Designing a nanobody against a Gemella UPF0342 protein

The starting design is a nanobody that lies across the helices of its target, the Gemella UPF0342 protein HMPREF3186_00628. All structures and binding changes here are computed, not measured in a laboratory.

Target: MVNIYDKANEFERALRESDEYKASLAASEELYADEEANALYTEFVSKQKDLMEAAQAGNEPTEEELSVFEEIQQKLLENAKFLEFVQTQQKLQFLIEDLNKIMYKPLDELFEKYGNK

Starting design: QVQLVESGGGVVQPGRSLRLSCAASGFTSAFDILGWYRQAPGKQRELVASILAKLDITNYADSVKGRFTISRDNSKNTMYLQMNSLKPEDTAVYYCAKMPFLIGRGGYDYWGQGTQVTVSS

A model of the two together, with the target as the first chain:
Amino acid sequence: MVNIYDKANEFERALRESDEYKASLAASEELYADEEANALYTEFVSKQKDLMEAAQAGNEPTEEELSVFEEIQQKLLENAKFLEFVQTQQKLQFLIEDLNKIMYKPLDELFEKYGNK
Amino acid sequence: QVQLVESGGGVVQPGRSLRLSCAASGFTSAFDILGWYRQAPGKQRELVASILAKLDITNYADSVKGRFTISRDNSKNTMYLQMNSLKPEDTAVYYCAKMPFLIGRGGYDYWGQGTQVTVSS
């Protein structure tokens, strides 16, 4: 008899050992340990959040707000720690999407067989 | 507010090509992750391709590698999916999506309405 929660715990441990997870962890540690990269990234996240919240409330950003945000982005484009970090996040996200497909296969099969009727 | 509009879907024969477009409006950043999902009838949505905005770093599902190419036009705030050597298995509604780059959270926050691609004789 299969205990599905034992398999889920095995999966979680395997994910921690994946190349994608390890790369993301290492890049995160290097990003936050680098004073310059950490400060730039922290400011970027704060400014992005402010701009997104304003847009959701119907407020267009000012020219000054856009200029400040663009300047932060240009500095981040030149930061090696940040560039490595974002690339690892994209690869990890893709892995998670692939694993999600595998998990849903039996449900997709049920719907294909019985849900279209 | 962010809006995504897909276009370019249609009905084509196997082996032919289509190019999908996703026009974005509203706030964008250099590090947004843009993606194409597809959903066939009775299936969950699947991520087909993604591109990290200004860095042009791409990833593809195994089922489309070598046949599909994601790209974008920096000047038009537009993303594309070039679909070559189309197969009946590629039949689906194709959605573009955008995820603002934030550490630690999955999921795309913005979605288009979808465009139908049908590959059949």

Numbering runs sequentially along each chain, not by an antibody scheme. In the binder's first loop, CDR1, Phe31 nestles among target Phe44, Leu76, Leu77 and Phe82. CDR2 covers target Leu83, Val86 and Gln90, while CDR3 sets Phe101 against target Phe82, Phe85 and Val86. The framework also participates, pairing Glu46 with target Lys101. Each variant is made from, and compared with, the best design so far.

1. Problem: Do M99R and G104W compromise recognition of the target? Solution: No, predicted recognition is about the same, and neither is kept. In CDR3, Arg99 trades methionine's contact with target Gln93 for a salt bridge to Glu97. Trp104 reaches target Leu92 and Gln93, where glycine had no steady partner, yet these additions bring no net benefit.

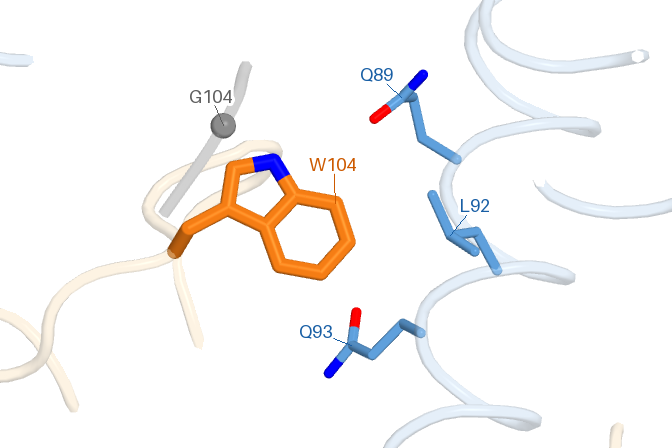
G104W beside target Leu92 and Gln93, with old side chains gray, new ones orange and target residues blue. Each close-up shows one of several predicted models, with close polar atoms joined by dashes; some don't hold up in repeat predictions, and the text doesn't count them.

2. Problem: Suppose someone swaps in L52N, L55D, N59L and F101Y. Is that an upgrade? Solution: No, it is a large predicted downgrade. No reliable pose emerges, so contacts cannot explain it. Polar replacements for CDR2 leucines may suit target Leu77, Leu83 and Val86 poorly.

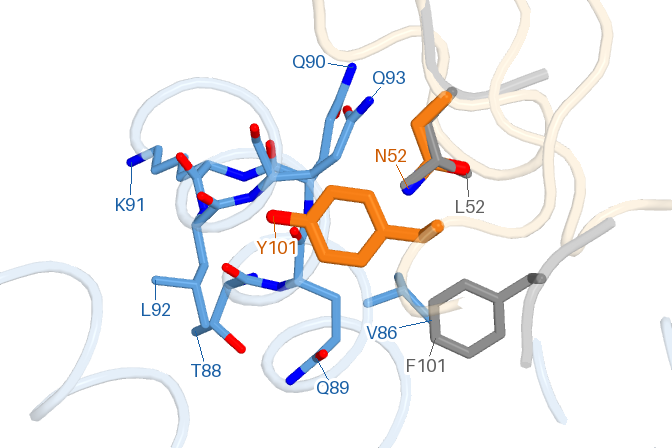
F101Y and L52N overlaid on the earlier pose, near target Val86, Gln89 and Gln90.

3. Problem: Imagine a version differing only by L55V and I57F. How does its affinity compare? Solution: Predicted affinity is higher, making this the best design so far. The shorter Val55 largely lets go of target Leu77 and Leu83, but Phe57 picks up Leu83 while keeping isoleucine's contacts with target Gln87 and Gln90. The ring plausibly takes over covering that hydrophobic spot.

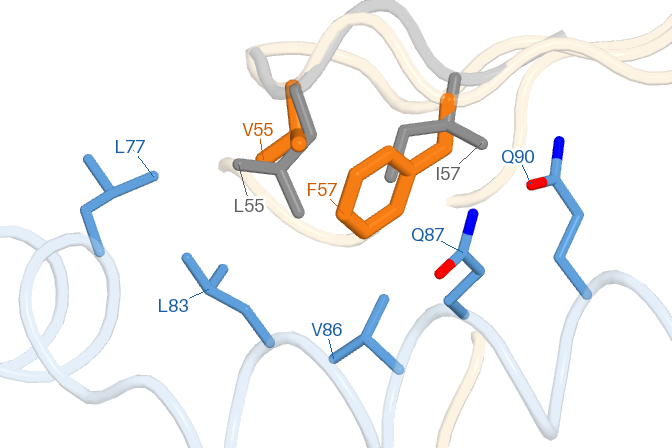
I57F and L55V near target Leu77, Leu83 and Gln87.

4. Problem: What happens to binding with L52I, K54G, F57I and L102G? Solution: Predicted binding is roughly unchanged, and none is kept. Ile52 loses target Gln90, Ile57 loses target Leu83, and Gly102 withdraws from target Tyr41 and Val45. Binder Lys54 was already peripheral. The contacts do not explain why these losses are tolerated.

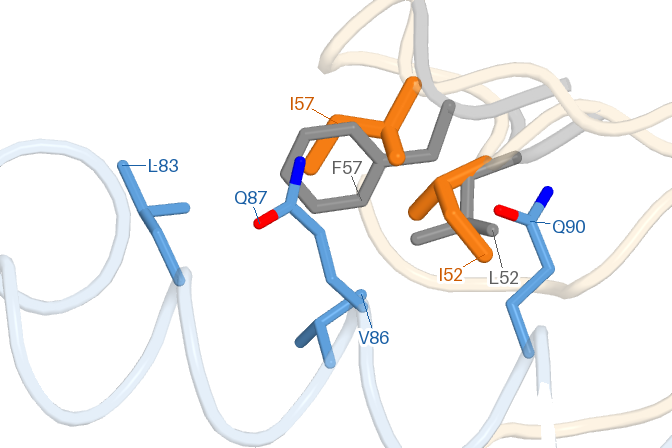
F57I and L52I near target Leu83, Val86 and Gln90.

5. Problem: What happens to affinity when S29V and F101T are introduced? Solution: Predicted affinity falls sharply. Val29 cannot make serine's hydrogen bond to target Gln48. Thr101 leaves the patch around target Phe82 and Phe85, bonding through its backbone to target Tyr41, and the whole pose shifts.

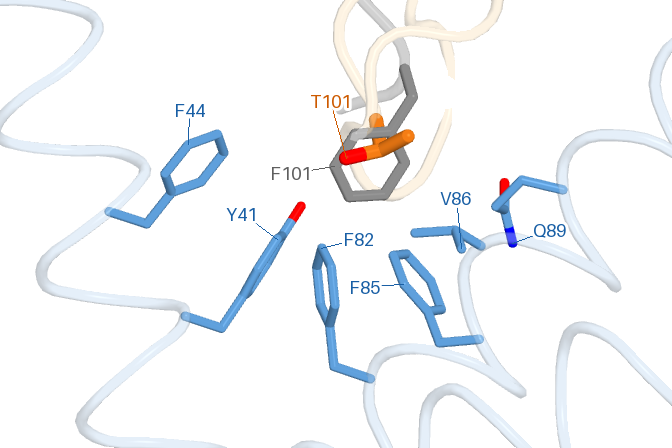
F101T near target Tyr41, Phe82 and Phe85.

6. Problem: Are V55L and G107N likely to strengthen binding? Solution: No, they are predicted to be neutral and are not kept. Leu55 regains target Leu77 and Leu83, and the backbone of Asn107 bonds to target Gln56. With binder Phe57 already covering target Leu83, the longer leucine may be redundant.

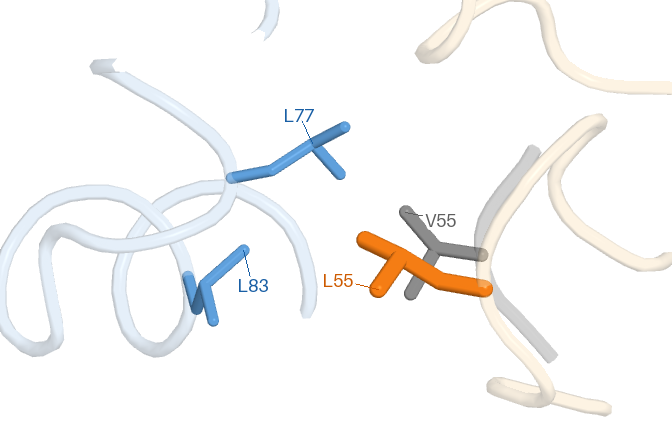
V55L beside target Leu77 and Leu83.

7. Problem: Do F57L and F101G compromise recognition? Solution: Yes, predicted recognition suffers badly. The variant cannot be placed with confidence, so its contacts are unknown. Removing both rings probably strips much of the hydrophobic cover from the target helix carrying Phe82, Leu83 and Val86.

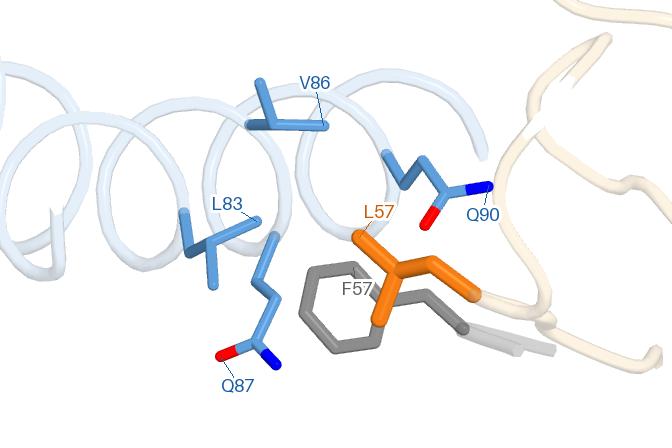
F57L near target Leu83, Gln87 and Gln90.

8. Problem: Would swapping in S29Q and F57Y be an upgrade? Solution: No, it is a predicted downgrade. Gln29 preserves the hydrogen bond to target Gln48, although binder Asp32 loses its own. Tyr57 keeps target Gln87 but loses Leu83 and the backbone bond to Gln90, perhaps because its hydroxyl repositions the ring.

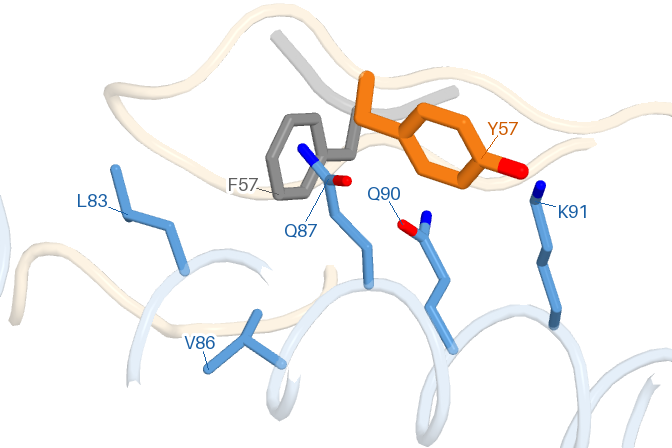
F57Y near target Leu83, Gln87 and Lys91.

9. Problem: Imagine changing only F27V and F31W. How does affinity compare? Solution: Modelled affinity is far lower, with no trustworthy pose to inspect. Valine may fall short of target Leu51 and Phe69, which binder Phe27 touches, and tryptophan may overfill the hydrophobic pocket around binder Phe31.

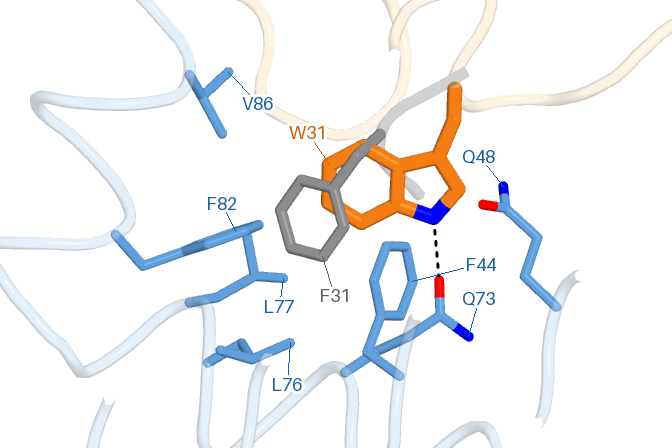
F31W near target Phe44, Leu76, Leu77 and Phe82.

10. Problem: What happens if we go with T28I and F101V? Solution: Predicted binding improves, and both mutations carry forward. Binder position 28 has no steady contact before or after. Val101 keeps target Val86 and Gln89 but gives up Phe82 and Phe85, while binder Ile103 gains target Tyr32 and Tyr41. A smaller hydrophobic residue may let CDR3 settle differently.

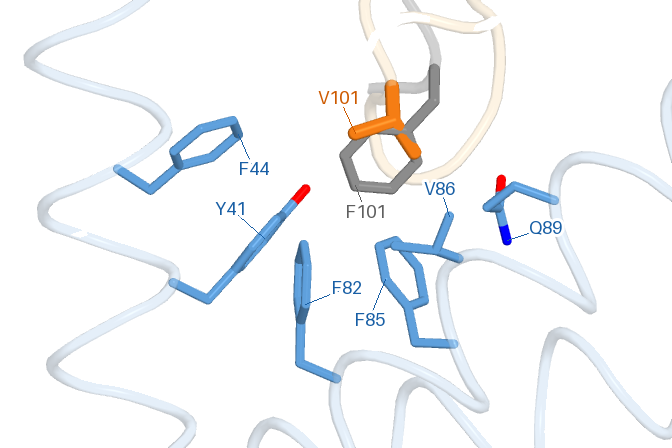
F101V near target Phe85, Val86 and Gln89.

11. Problem: What happens to affinity when L52N and F57P are introduced? Solution: Computed affinity drops steeply. Asn52 keeps target Val86 but loses Gln90, and Pro57 exchanges target Leu83 for Lys91. CDR2 probably presents too little hydrophobic surface to this helix.

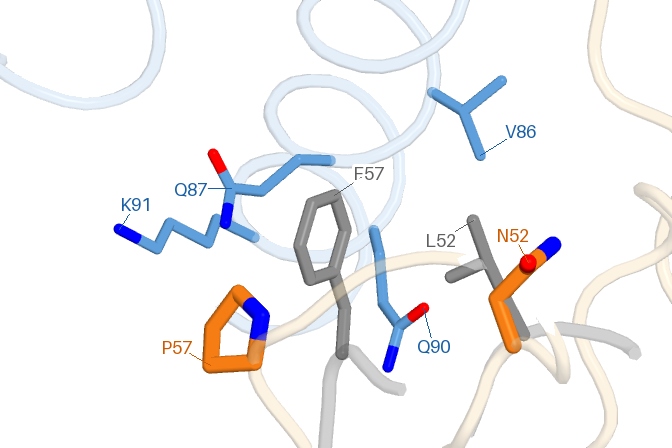
F57P and L52N near target Val86, Gln90 and Lys91.

12. Problem: Are F57V and T58V likely to strengthen binding? Solution: No, they are predicted to weaken it greatly. Val57 no longer reaches target Leu83, while binder position 58 only grazes target Gln90 either way. That modest change does not explain so large a drop.

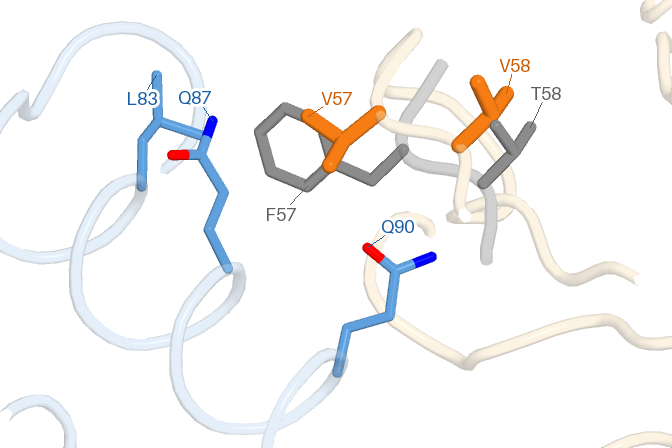
F57V and T58V near target Leu83, Gln87 and Gln90.

13. Problem: Do F57I and V101F compromise recognition? Solution: Yes, predicted recognition is poorer. Phe101 adds target Tyr41, Phe82 and Phe85, but Ile57 loses target Leu83 and its backbone bond to Gln90. Binder Ser29 and Ser50 also lose hydrogen bonds, and together the losses seem to outweigh the gain.

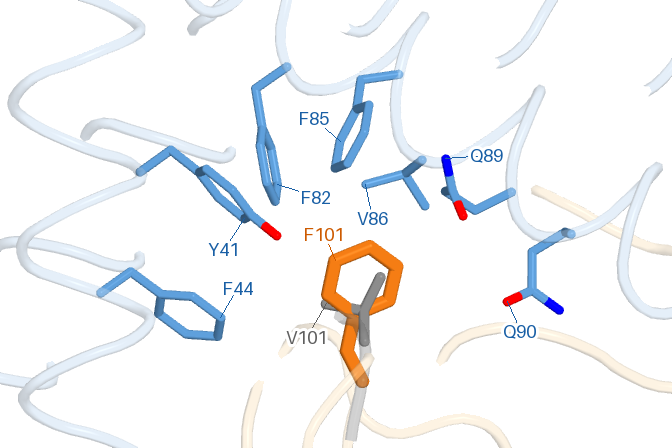
V101F near target Tyr41, Phe82 and Phe85.

14. Problem: Suppose someone swaps in L52Y and L102Y. Is that an upgrade? Solution: No, the prediction is a severe downgrade. Tyr52 keeps leucine's partners and bonds to the backbone of target Val86, while binder position 102 stays marginal. Binder Ile33, Met99 and Val101 all lose contacts on that helix, suggesting that the added bulk displaces them.

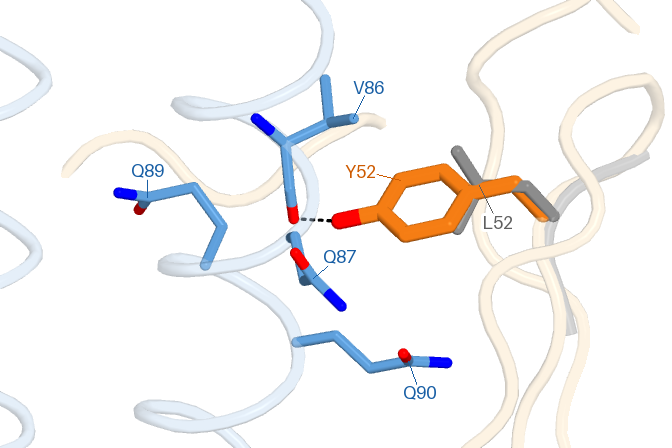
L52Y beside target Val86 and Gln90.

15. Problem: How does affinity compare in a version with just F27I and V101L? Solution: It is predicted to be lower. Ile27 leaves target Leu51 and Phe69 for Pro61, and Leu101 retains target Val86 but not Gln89. The ring at binder position 27 may be missed, though neither mutation is tested alone.

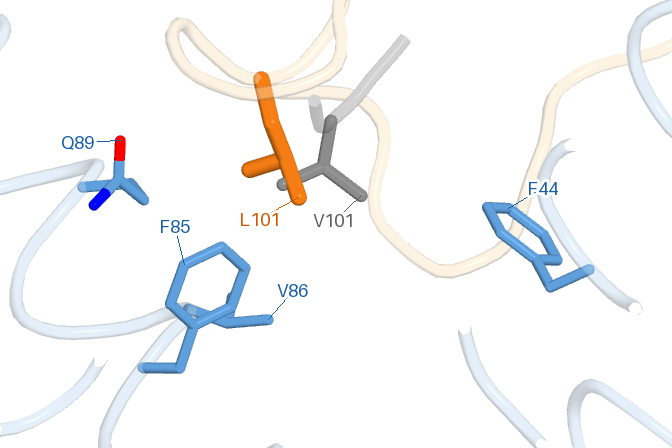
V101L near target Phe85, Val86 and Gln89.

16. Problem: What happens to binding with I51L and I103T? Solution: Predicted binding gets much weaker. Binder position 51 hardly meets the target in either form. Thr103 loses isoleucine's hold on target Tyr32, Tyr41 and Phe85, an aromatic patch that probably suits a small polar side chain poorly.

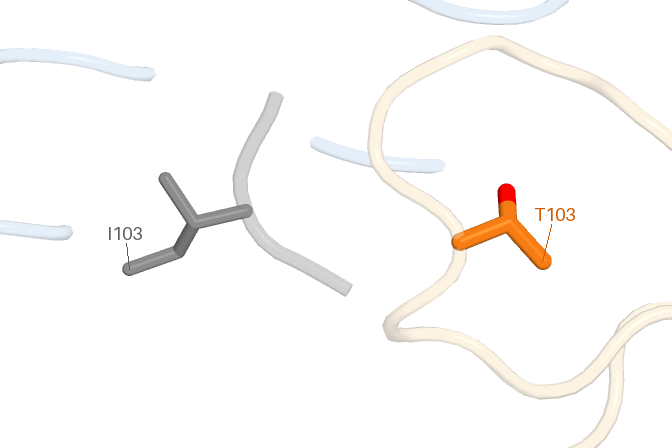
I103T, with no target residue close enough to draw.

17. Problem: What happens to affinity when L52V, M99R, V101F and G106E are introduced? Solution: Predicted affinity rises, and all four are kept. Val52 preserves contact with target Val86 and Gln90, Arg99 keeps target Gln93 and adds a salt bridge to Glu97, and Glu106, like glycine, finds no steady partner. Phe101 extends to target Phe44, Phe82 and Phe85, while binder Ile103 moves to target Leu92, Gln93 and Ile96. M99R and V101F appeared earlier in variants that brought no gain, so context seems to matter.

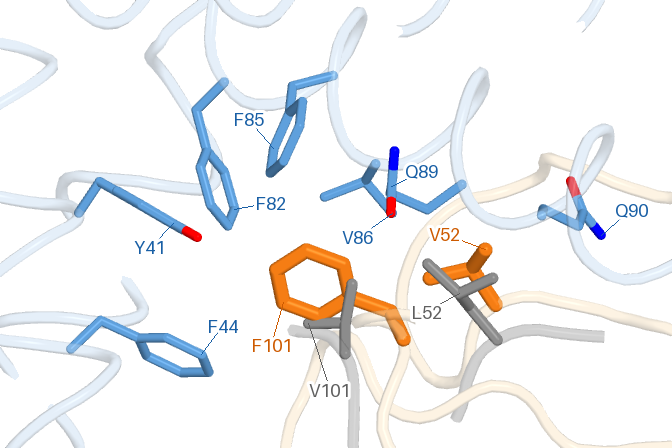
V101F and L52V near target Phe44, Phe82, Val86 and Gln90.

18. Problem: Are S29Q, I33L, I51Q and G107Y likely to strengthen binding? Solution: No, expected binding is far weaker. Gln29 still bonds to target Gln48 but no longer to Gln73, and Tyr107 loses glycine's backbone bond to target Gln56. Leu33 keeps isoleucine's partners. Gln51 remains marginal to the interface, though its polarity could disturb the nanobody's own packing.

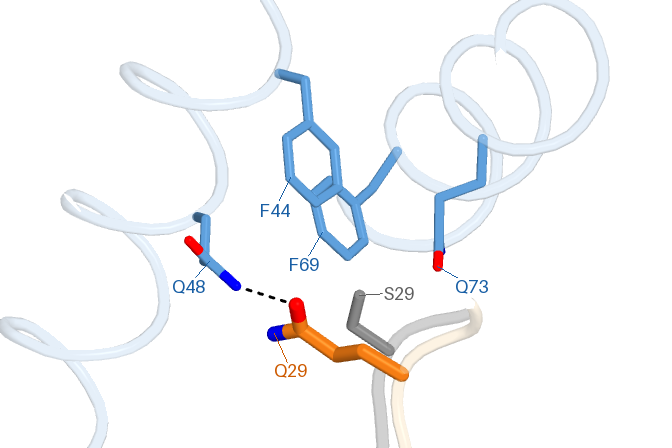
S29Q near target Gln48, Phe69 and Gln73.

The best design overall is variant 17, predicted to bind far better than the start. It carries T28I, L52V, L55V, I57F, M99R and G106E, with Phe101 restored.

Final design: QVQLVESGGGVVQPGRSLRLSCAASGFISAFDILGWYRQAPGKQRELVASIVAKVDFTNYADSVKGRFTISRDNSKNTMYLQMNSLKPEDTAVYYCAKRPFLIGREGYDYWGQGTQVTVSS

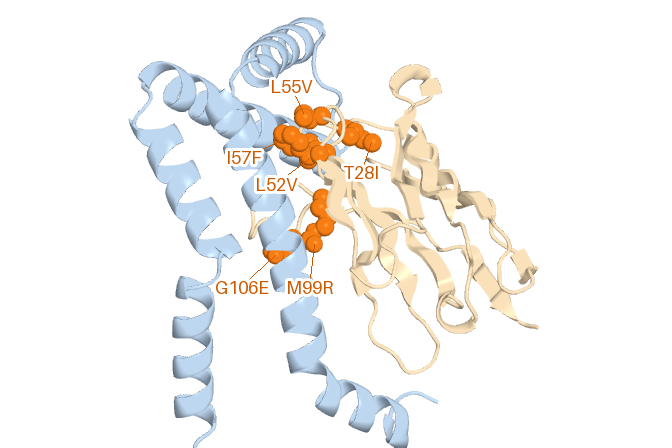
The final complex, with the target pale blue, the binder pale orange and side chains changed from the start as orange spheres.

The predictions favor a binder that covers this target's hydrophobic helical faces with phenylalanines: Phe27 on target Leu51 and Phe69, Phe31 in the pocket around target Phe44, and Phe57 on target Leu83. Most variants replacing Phe57 fare worse, although one with isoleucine holds level. Binder position 101 accepts phenylalanine or valine depending on context, while 52 and 103 suit aliphatic side chains. Around this core, the favored design pairs Ser29 with target Gln48 and Gln73, Arg99 with target Glu97, and the Gly107 backbone with target Gln56.

The predictions discourage asparagine or tyrosine at binder position 52, glycine or polar residues at 101, threonine at 103, larger residues at 29, and replacing the CDR1 phenylalanines. Because every variant combines mutations, each of these preferences is an inference.